Q: How can a binder cover a greasy patch ringed by arginines? That is the problem posed by this site on a thioredoxin-like fold domain-containing protein from Thiomicrospira.

The target sequence is: MFKKWIAMLLAVGFLAGCDQKAQASLLPEMDNFHFVAQQAREKNIPIMIMFTAYHCEFCSQVDAAVLTPMMRGGLYDGYAMYMRKVSTDNSRQIVFSPSESLSKFDFARMYRADITPTVIFVDWRGLPVAEPLVGSMDVQLYAAMIHQRLNVAYERIGNPMRLPVNPEQMRRPLP

The starting design, a 74-residue minibinder, is: DDDDDDDDEVKEALLFLVIFLRRLLYYADDDDDEDAIDDVKEYYLNRYGNNPKAKAIIIIIVKFFKKILKKIKQ

Predicted structure:
């Protein structure tokens, strides 16, 4: 046991000294709205789009605390809604239809998403089907506000699905 | 002043409405096309509801797109 505990202390000190990096976002950047919209039409679920920017601190907080956990949990993307982000300062265009591409800046302007974050809920046509979430809000309330918007969207698109008012109850299979 | 702001809103409404309606023409099947166009019309009328020039343009453009849709579906 001559130097093993020294190596163990150095290993512990090394791990304790590691800064836990912010988790990488799992919220996909959307370059092709038309493709996502075709899938949303097939499943009759809405599309959630967060308009963001590279240096938007509150966007990063909402993504890390709410949207990426929703993606990781596997109960939302492809089932309750499609979840995507659009970076308004990204230079790539977004495919809106087979014959039409827009800058991501102009795509955000179509929805009056002048502030980041702005979260919209659209159907396969690209029509808003619930009120947006605009600007900074209490991050702890964000999941509940998303559930409320989705329940309005389901009614608008004729989907009988309903999410619980309390997001902590989301573990159950949906009808 | 007020007229300049109204004219900017009319241009914005025209640009985005046309882009939106052109997308709907791609999905011109027989069953739900007019309902989809009417839903877009309602959205834009609510968005620009306080601008009489924009409302008039929305109605005209939607009527024109419904005509195009009927021609495609014949």
């Amino acid at each position: 046991m001559f130097k093993k505990w020294i190596a163990m202390l150095l290993a512990v000190g090394f791990l304790a000294g590691c800064d836990q990096k912010a988790q990488a976002s799992l919220l996909p950047e959307m370059d092709n709205f038309h493709f996502v919209a075709q899938q949303a039409r097939e499943k009759n679920i809405p599309i959630m789009i967060m308009f963001t920017a590279y240096h938007c601190e509150f966007c990063s907080q909402v993504d890390a605390a709410v949207l990426t956990p929703m993606m990781r949990g596997g109960l939302y993307d492809g089932y309750a809604m499609y979840m995507r982000k659009v970076s308004t300062d990204n230079s790539r265009q977004i495919v809106f239809s087979p014959s039409e591409s827009l800058s991501k800046f102009d795509f955000a302007r179509m929805y009056r998403a002048d502030i980041t974050p702005t979260v919209i809920f659209v159907d396969w046509r690209g029509l808003p089907v619930a009120e947006p979430l605009v600007g900074s809000m209490d991050v702890q309330l964000y999941a509940a506000m998303i559930h409320q918007r989705l329940n309005v969207a389901y009614e608008r698109i004729g989907n009988p699905m309903r999410l619980p008012v309390n997001p902590e109850q989301m573990r159950r299979p949906l009808p | 002043d007020d007229d300049d702001d109204d004219d900017d809103e009319v241009k914005e409404a025209l640009l985005f409405l046309v882009i939106f309606l052109r997308r709907l023409l791609y999905y011109a099947d027989d069953d739900d096309d007019e309902d989809a166009i009417d839903d877009v019309k309602e959205y834009y009328l609510n968005r620009y509801g306080n601008n009489p020039k924009a409302k008039a343009i929305i109605i005209i453009i939607v009527k024109f797109f419904k005509k195009i849709l009927k021609k495609i579906k014949q």

A: It has to bury nonpolar surface while accommodating the surrounding charges. Two binder helices face the site, where the target's Phe96, Met110 and Leu127 lie among Arg109, Arg112 and Arg125. All structures and changes in binding here are computed, not measured.

Q: What does R23Q, in the binder's first helix, do?

A: Predicted affinity is lower, so Arg23 stays. Arginine rests against the target's Phe33, Phe96 and Ser97 and hydrogen-bonds to His34 and the backbones of Phe96 and Trp124. Glutamine loses Phe33 and trades those bonds for one to the Arg125 backbone. It probably lacks the reach and the donors to span this pocket.

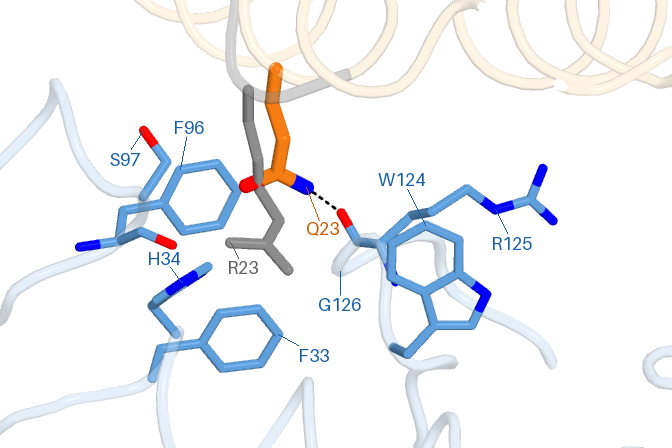
R23Q near Phe33, His34, Phe96 and Trp124, with the old side chain gray, the new one orange and target residues blue. Only one of the repeated predictions is pictured each time, with dashes for its possible hydrogen bonds; the text counts only contacts that most of the models share.

Q: And E9L, in the same helix?

A: The candidate ranks about the same and is set aside. Neither glutamate nor leucine makes lasting contact with the target, which may explain the indifference.

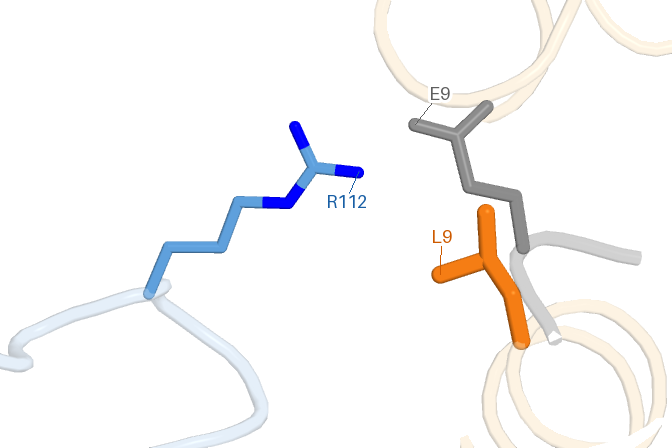
E9L with the target's Arg112.

Q: What about R47W, in the second helix?

A: It is predicted to be harmless, but is not kept. Arg47 hydrogen-bonds to the target's Met110 backbone and lies against Arg112, a like charge. Tryptophan still touches Arg112, and losing the repulsion may offset losing the bond.

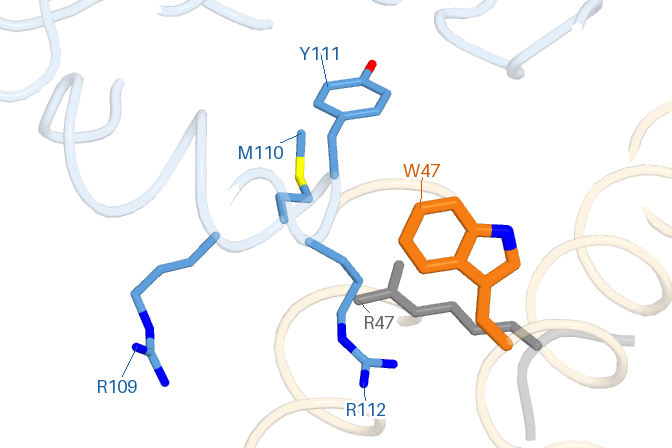
R47W beside the target's Met110 and Arg112.

Q: How do L15R and F20M fare together, in the first helix?

A: They bring a predicted gain and make the best design so far. Leu15 has no lasting contact, whereas Arg15 forms a salt bridge with the target's Asp106. Phe20 touches Phe96, Met110, Tyr111, Gly126 and Leu127, while the flexible Met20 lies mainly against Leu127. The new charge pair is a plausible cause, but neither mutation is tested alone.

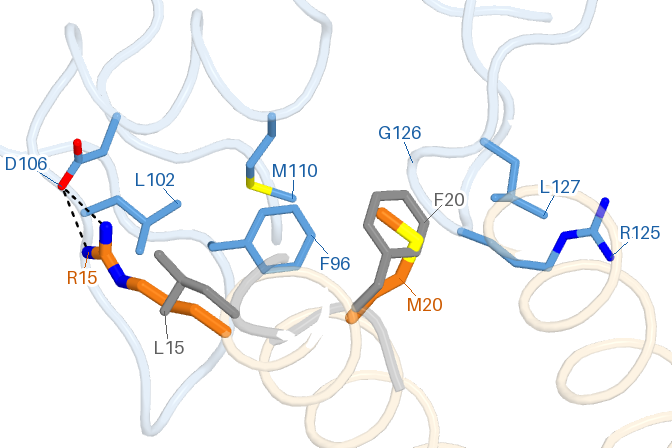
L15R and F20M among the target's Phe96, Asp106, Met110 and Leu127.

Q: What follows from Y44D, in the second helix?

A: Predicted affinity is essentially unchanged, and Tyr44 stays. Its ring only grazes the target's Met110, and aspartate makes no lasting contact, so there seems little to lose.

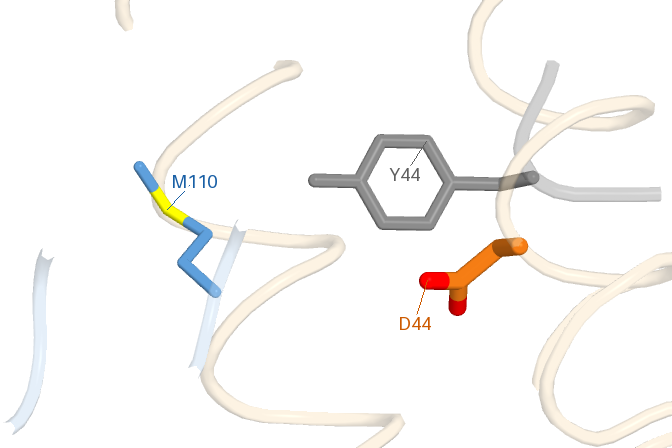
Y44D near the target's Met110.

Q: And R47L, back at position 47?

A: It ranks level with the best design so far and is not adopted. Arginine's hydrogen bonds to the target's Arg109 and Met110 backbones go, but Leu47 lies against Arg112 and bonds to it through its own backbone. Again the positive charge looks dispensable.

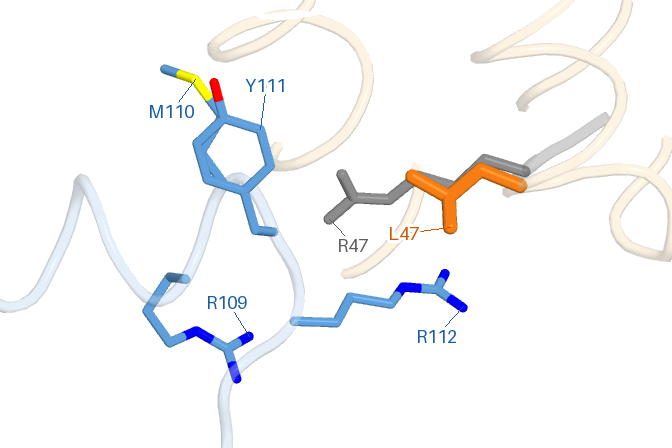
R47L beside the target's Arg109, Met110 and Arg112.

Q: What does D30Y do in the loop between those helices?

A: There is no predicted gain or loss, so Asp30 remains. Its salt bridge with the target's Arg41 disappears, and tyrosine finds no steady partner. Water may compete for such a loop bridge, leaving it worth little.

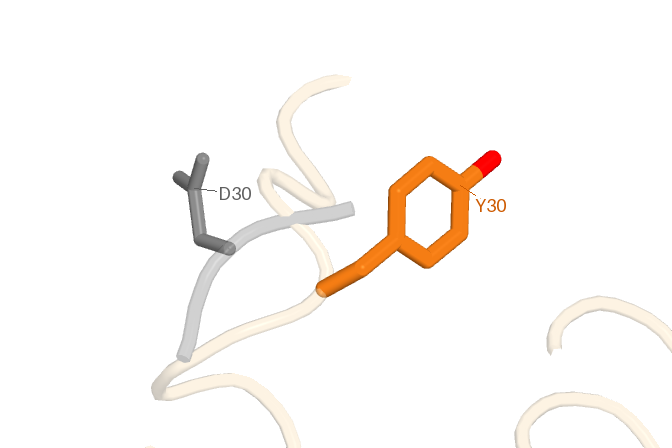
D30Y, with the old binder laid onto the new pose and no target residue close enough to draw.

Q: How about D39R, a charge reversal in the second helix?

A: This candidate ranks higher and becomes the best design so far. Asp39 pairs with the target's Arg125. Arg39 pairs with Asp123 instead and lies against Leu127 and Arg156. Its long side chain probably adds enough packing, along with the new bridge, to outweigh the like charge of Arg156.

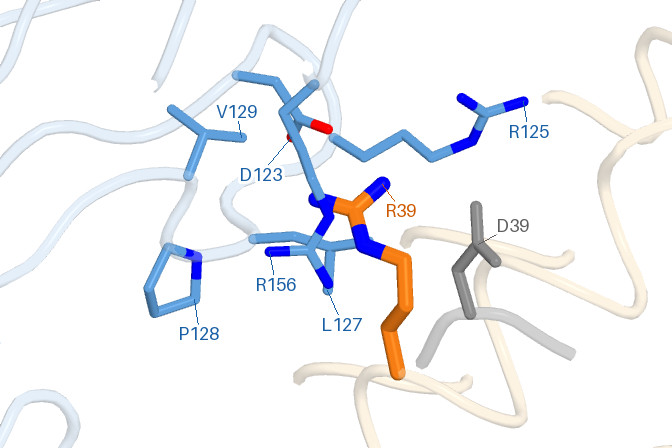
D39R among the target's Asp123, Arg125, Leu127 and Arg156.

Q: Does L24I, in the first helix, matter?

A: Predicted affinity holds steady, and Leu24 is retained. Leucine rests on the target's Arg125, while isoleucine only brushes it, suggesting that close packing here contributes little.

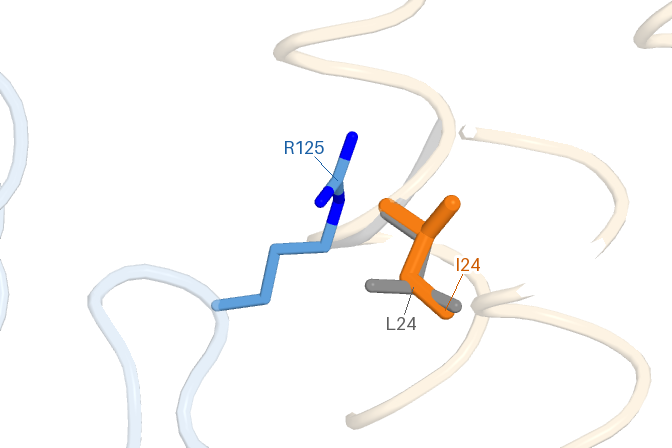
L24I next to the target's Arg125.

Q: And Y26E, further along that helix?

A: It ranks neither better nor worse and is left out. Both side chains touch the target's Pro98, and glutamate adds a hydrogen bond to Ser99. An aromatic ring appears optional against this loop.

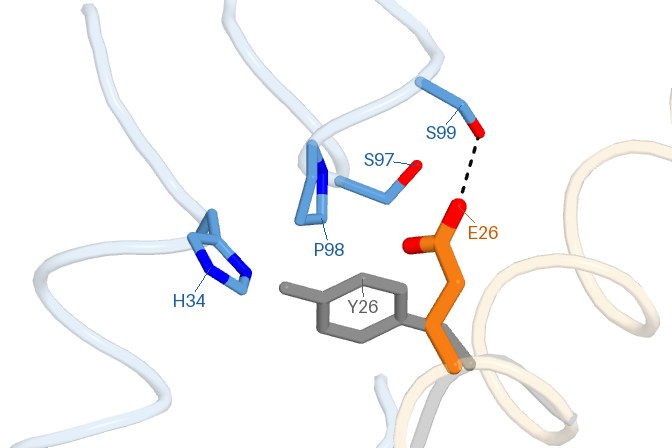
Y26E beside the target's Pro98 and Ser99.

Q: What happens with E12D, which shortens an acid in the first helix?

A: The mutation is predicted to be harmless, though Glu12 stays. Aspartate gives up glutamate's packing against the target's Arg109 but preserves their salt bridge, so either length seems to serve.

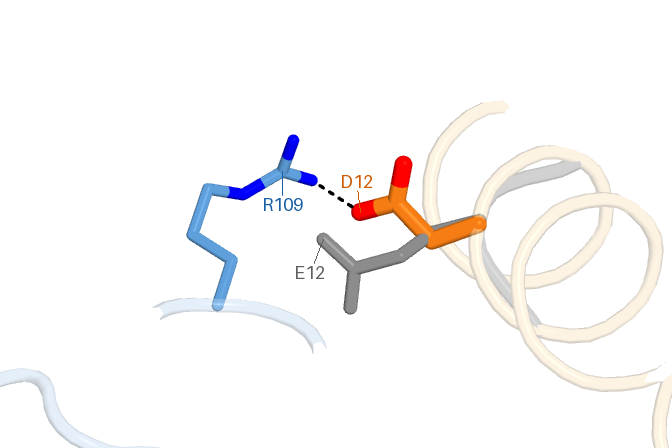
E12D with the target's Arg109.

Q: What about F16I with R47M, one in each helix?

A: Together they leave predicted affinity about where it is, and neither is kept. Ile16 touches the target's Arg109 and Met110, as Phe16 does. Met47 drops arginine's hydrogen bonds and charge repulsions, lies against Tyr111 and Arg112, and bonds to Arg112 through its backbone. The binder's Glu9 and Glu12 also pair with Arg112. One mutation could be masking the other's effect.

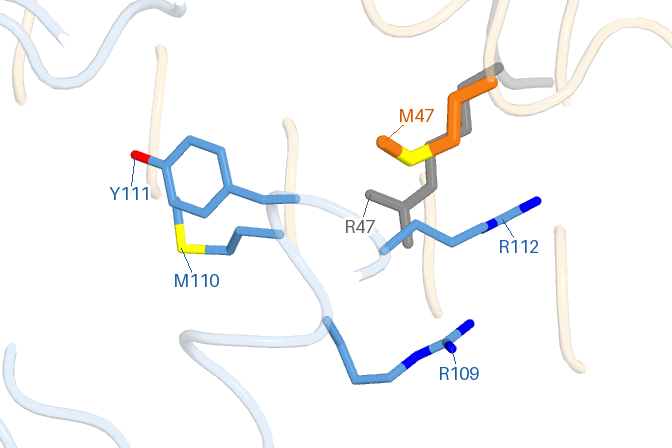
R47M beside the target's Tyr111 and Arg112.

Q: And F16L by itself?

A: The predicted loss is large, so Phe16 stays. Leucine still touches the target's Arg109 and Met110, but the binder's neighboring Met20 moves onto Met110 and loses Phe96, Gly126 and Leu127. That disturbed packing may be the cause. Since isoleucine is tolerated alongside R47M, side-chain shape may matter more than aromaticity.

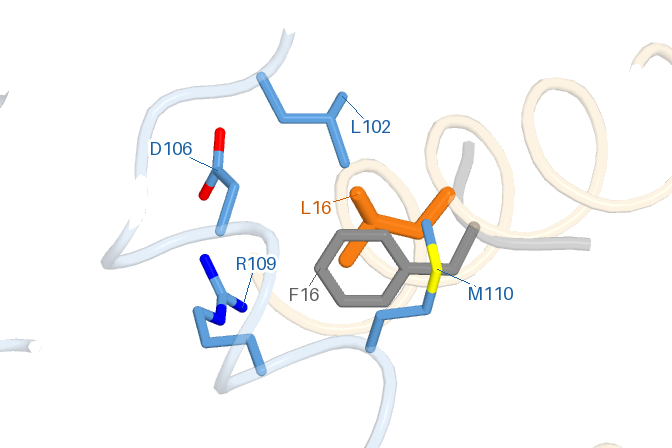
F16L near the target's Arg109 and Met110.

Q: What does Y27W do at the end of the first helix?

A: It ranks much the same and is not carried forward. Tyr27 lies against the target's His34 and Trp124 and hydrogen-bonds to His34. Tryptophan loses that bond but also reaches Gln38 and Arg41, perhaps an even trade.

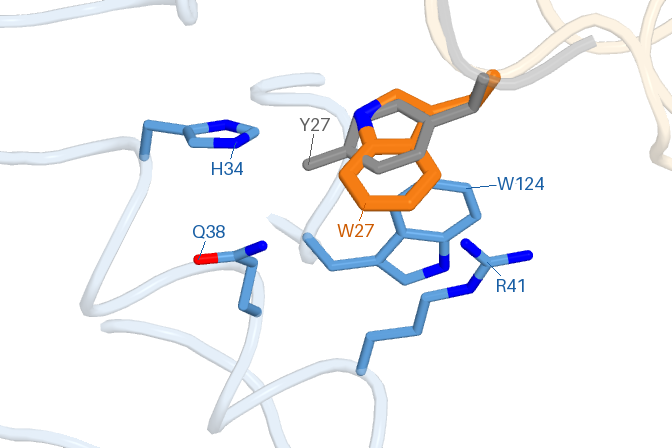
Y27W among the target's His34, Gln38, Arg41 and Trp124.

Q: And V40A, in the second helix?

A: It is predicted to be helpful and is kept. Val40 rests on the target's Leu127, which alanine scarcely reaches. Elsewhere, the binder's Asp30 pairs with Arg41, and Met20 leaves Tyr111. These contacts do not clearly explain the gain, though a smaller residue might let the helix settle better.

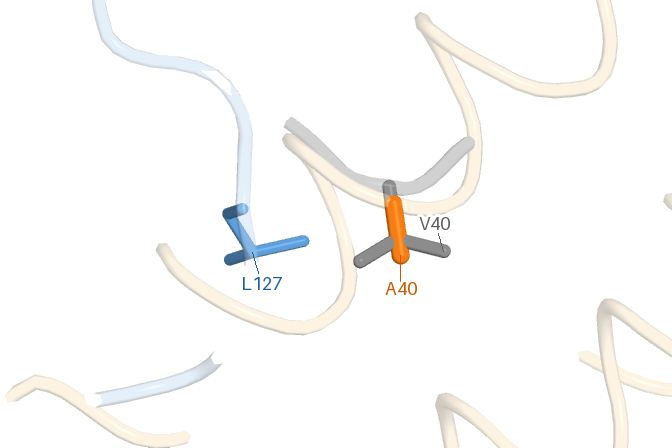
V40A next to the target's Leu127.

Q: Which design comes out best overall?

A: The one carrying L15R, F20M, D39R and V40A. It ranks far better than the start, and its interface is predicted with confidence.

Its sequence is: DDDDDDDDEVKEALRFLVIMLRRLLYYADDDDDEDAIDRAKEYYLNRYGNNPKAKAIIIIIVKFFKKILKKIKQ

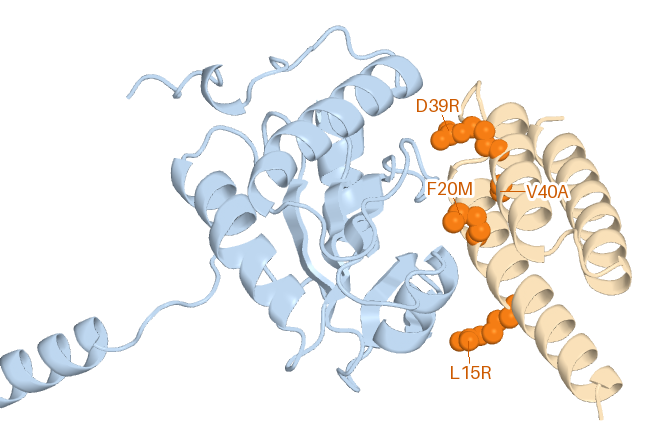
The final complex, with the target pale blue, the binder pale orange and side chains that differ from the start as orange spheres.

Q: So what does this target want from a binder?

A: The predictions favor a nonpolar center, with the binder's Phe16 on Arg109 and Met110, Ile19 on Phe96, and Met20 on Phe96 and Leu127. Beside it, they favor the long, hydrogen-bonding Arg23, reaching His34 and the target's backbone.

Despite its own arginines, the target accepts more where it offers an acid: Arg39 for Asp123, and Arg15 for Asp106, though the latter is tested only with Met20. The binder's Glu12 and Arg22 add charge pairs with Arg109 and Glu100, and alanine is favored over valine at 40.

Binder positions 9, 12, 24, 26, 27, 30, 44 and 47 tolerate the substitutions tried, with no predicted benefit. The choices to avoid, by these predictions, are glutamine at 23 and especially leucine at 16.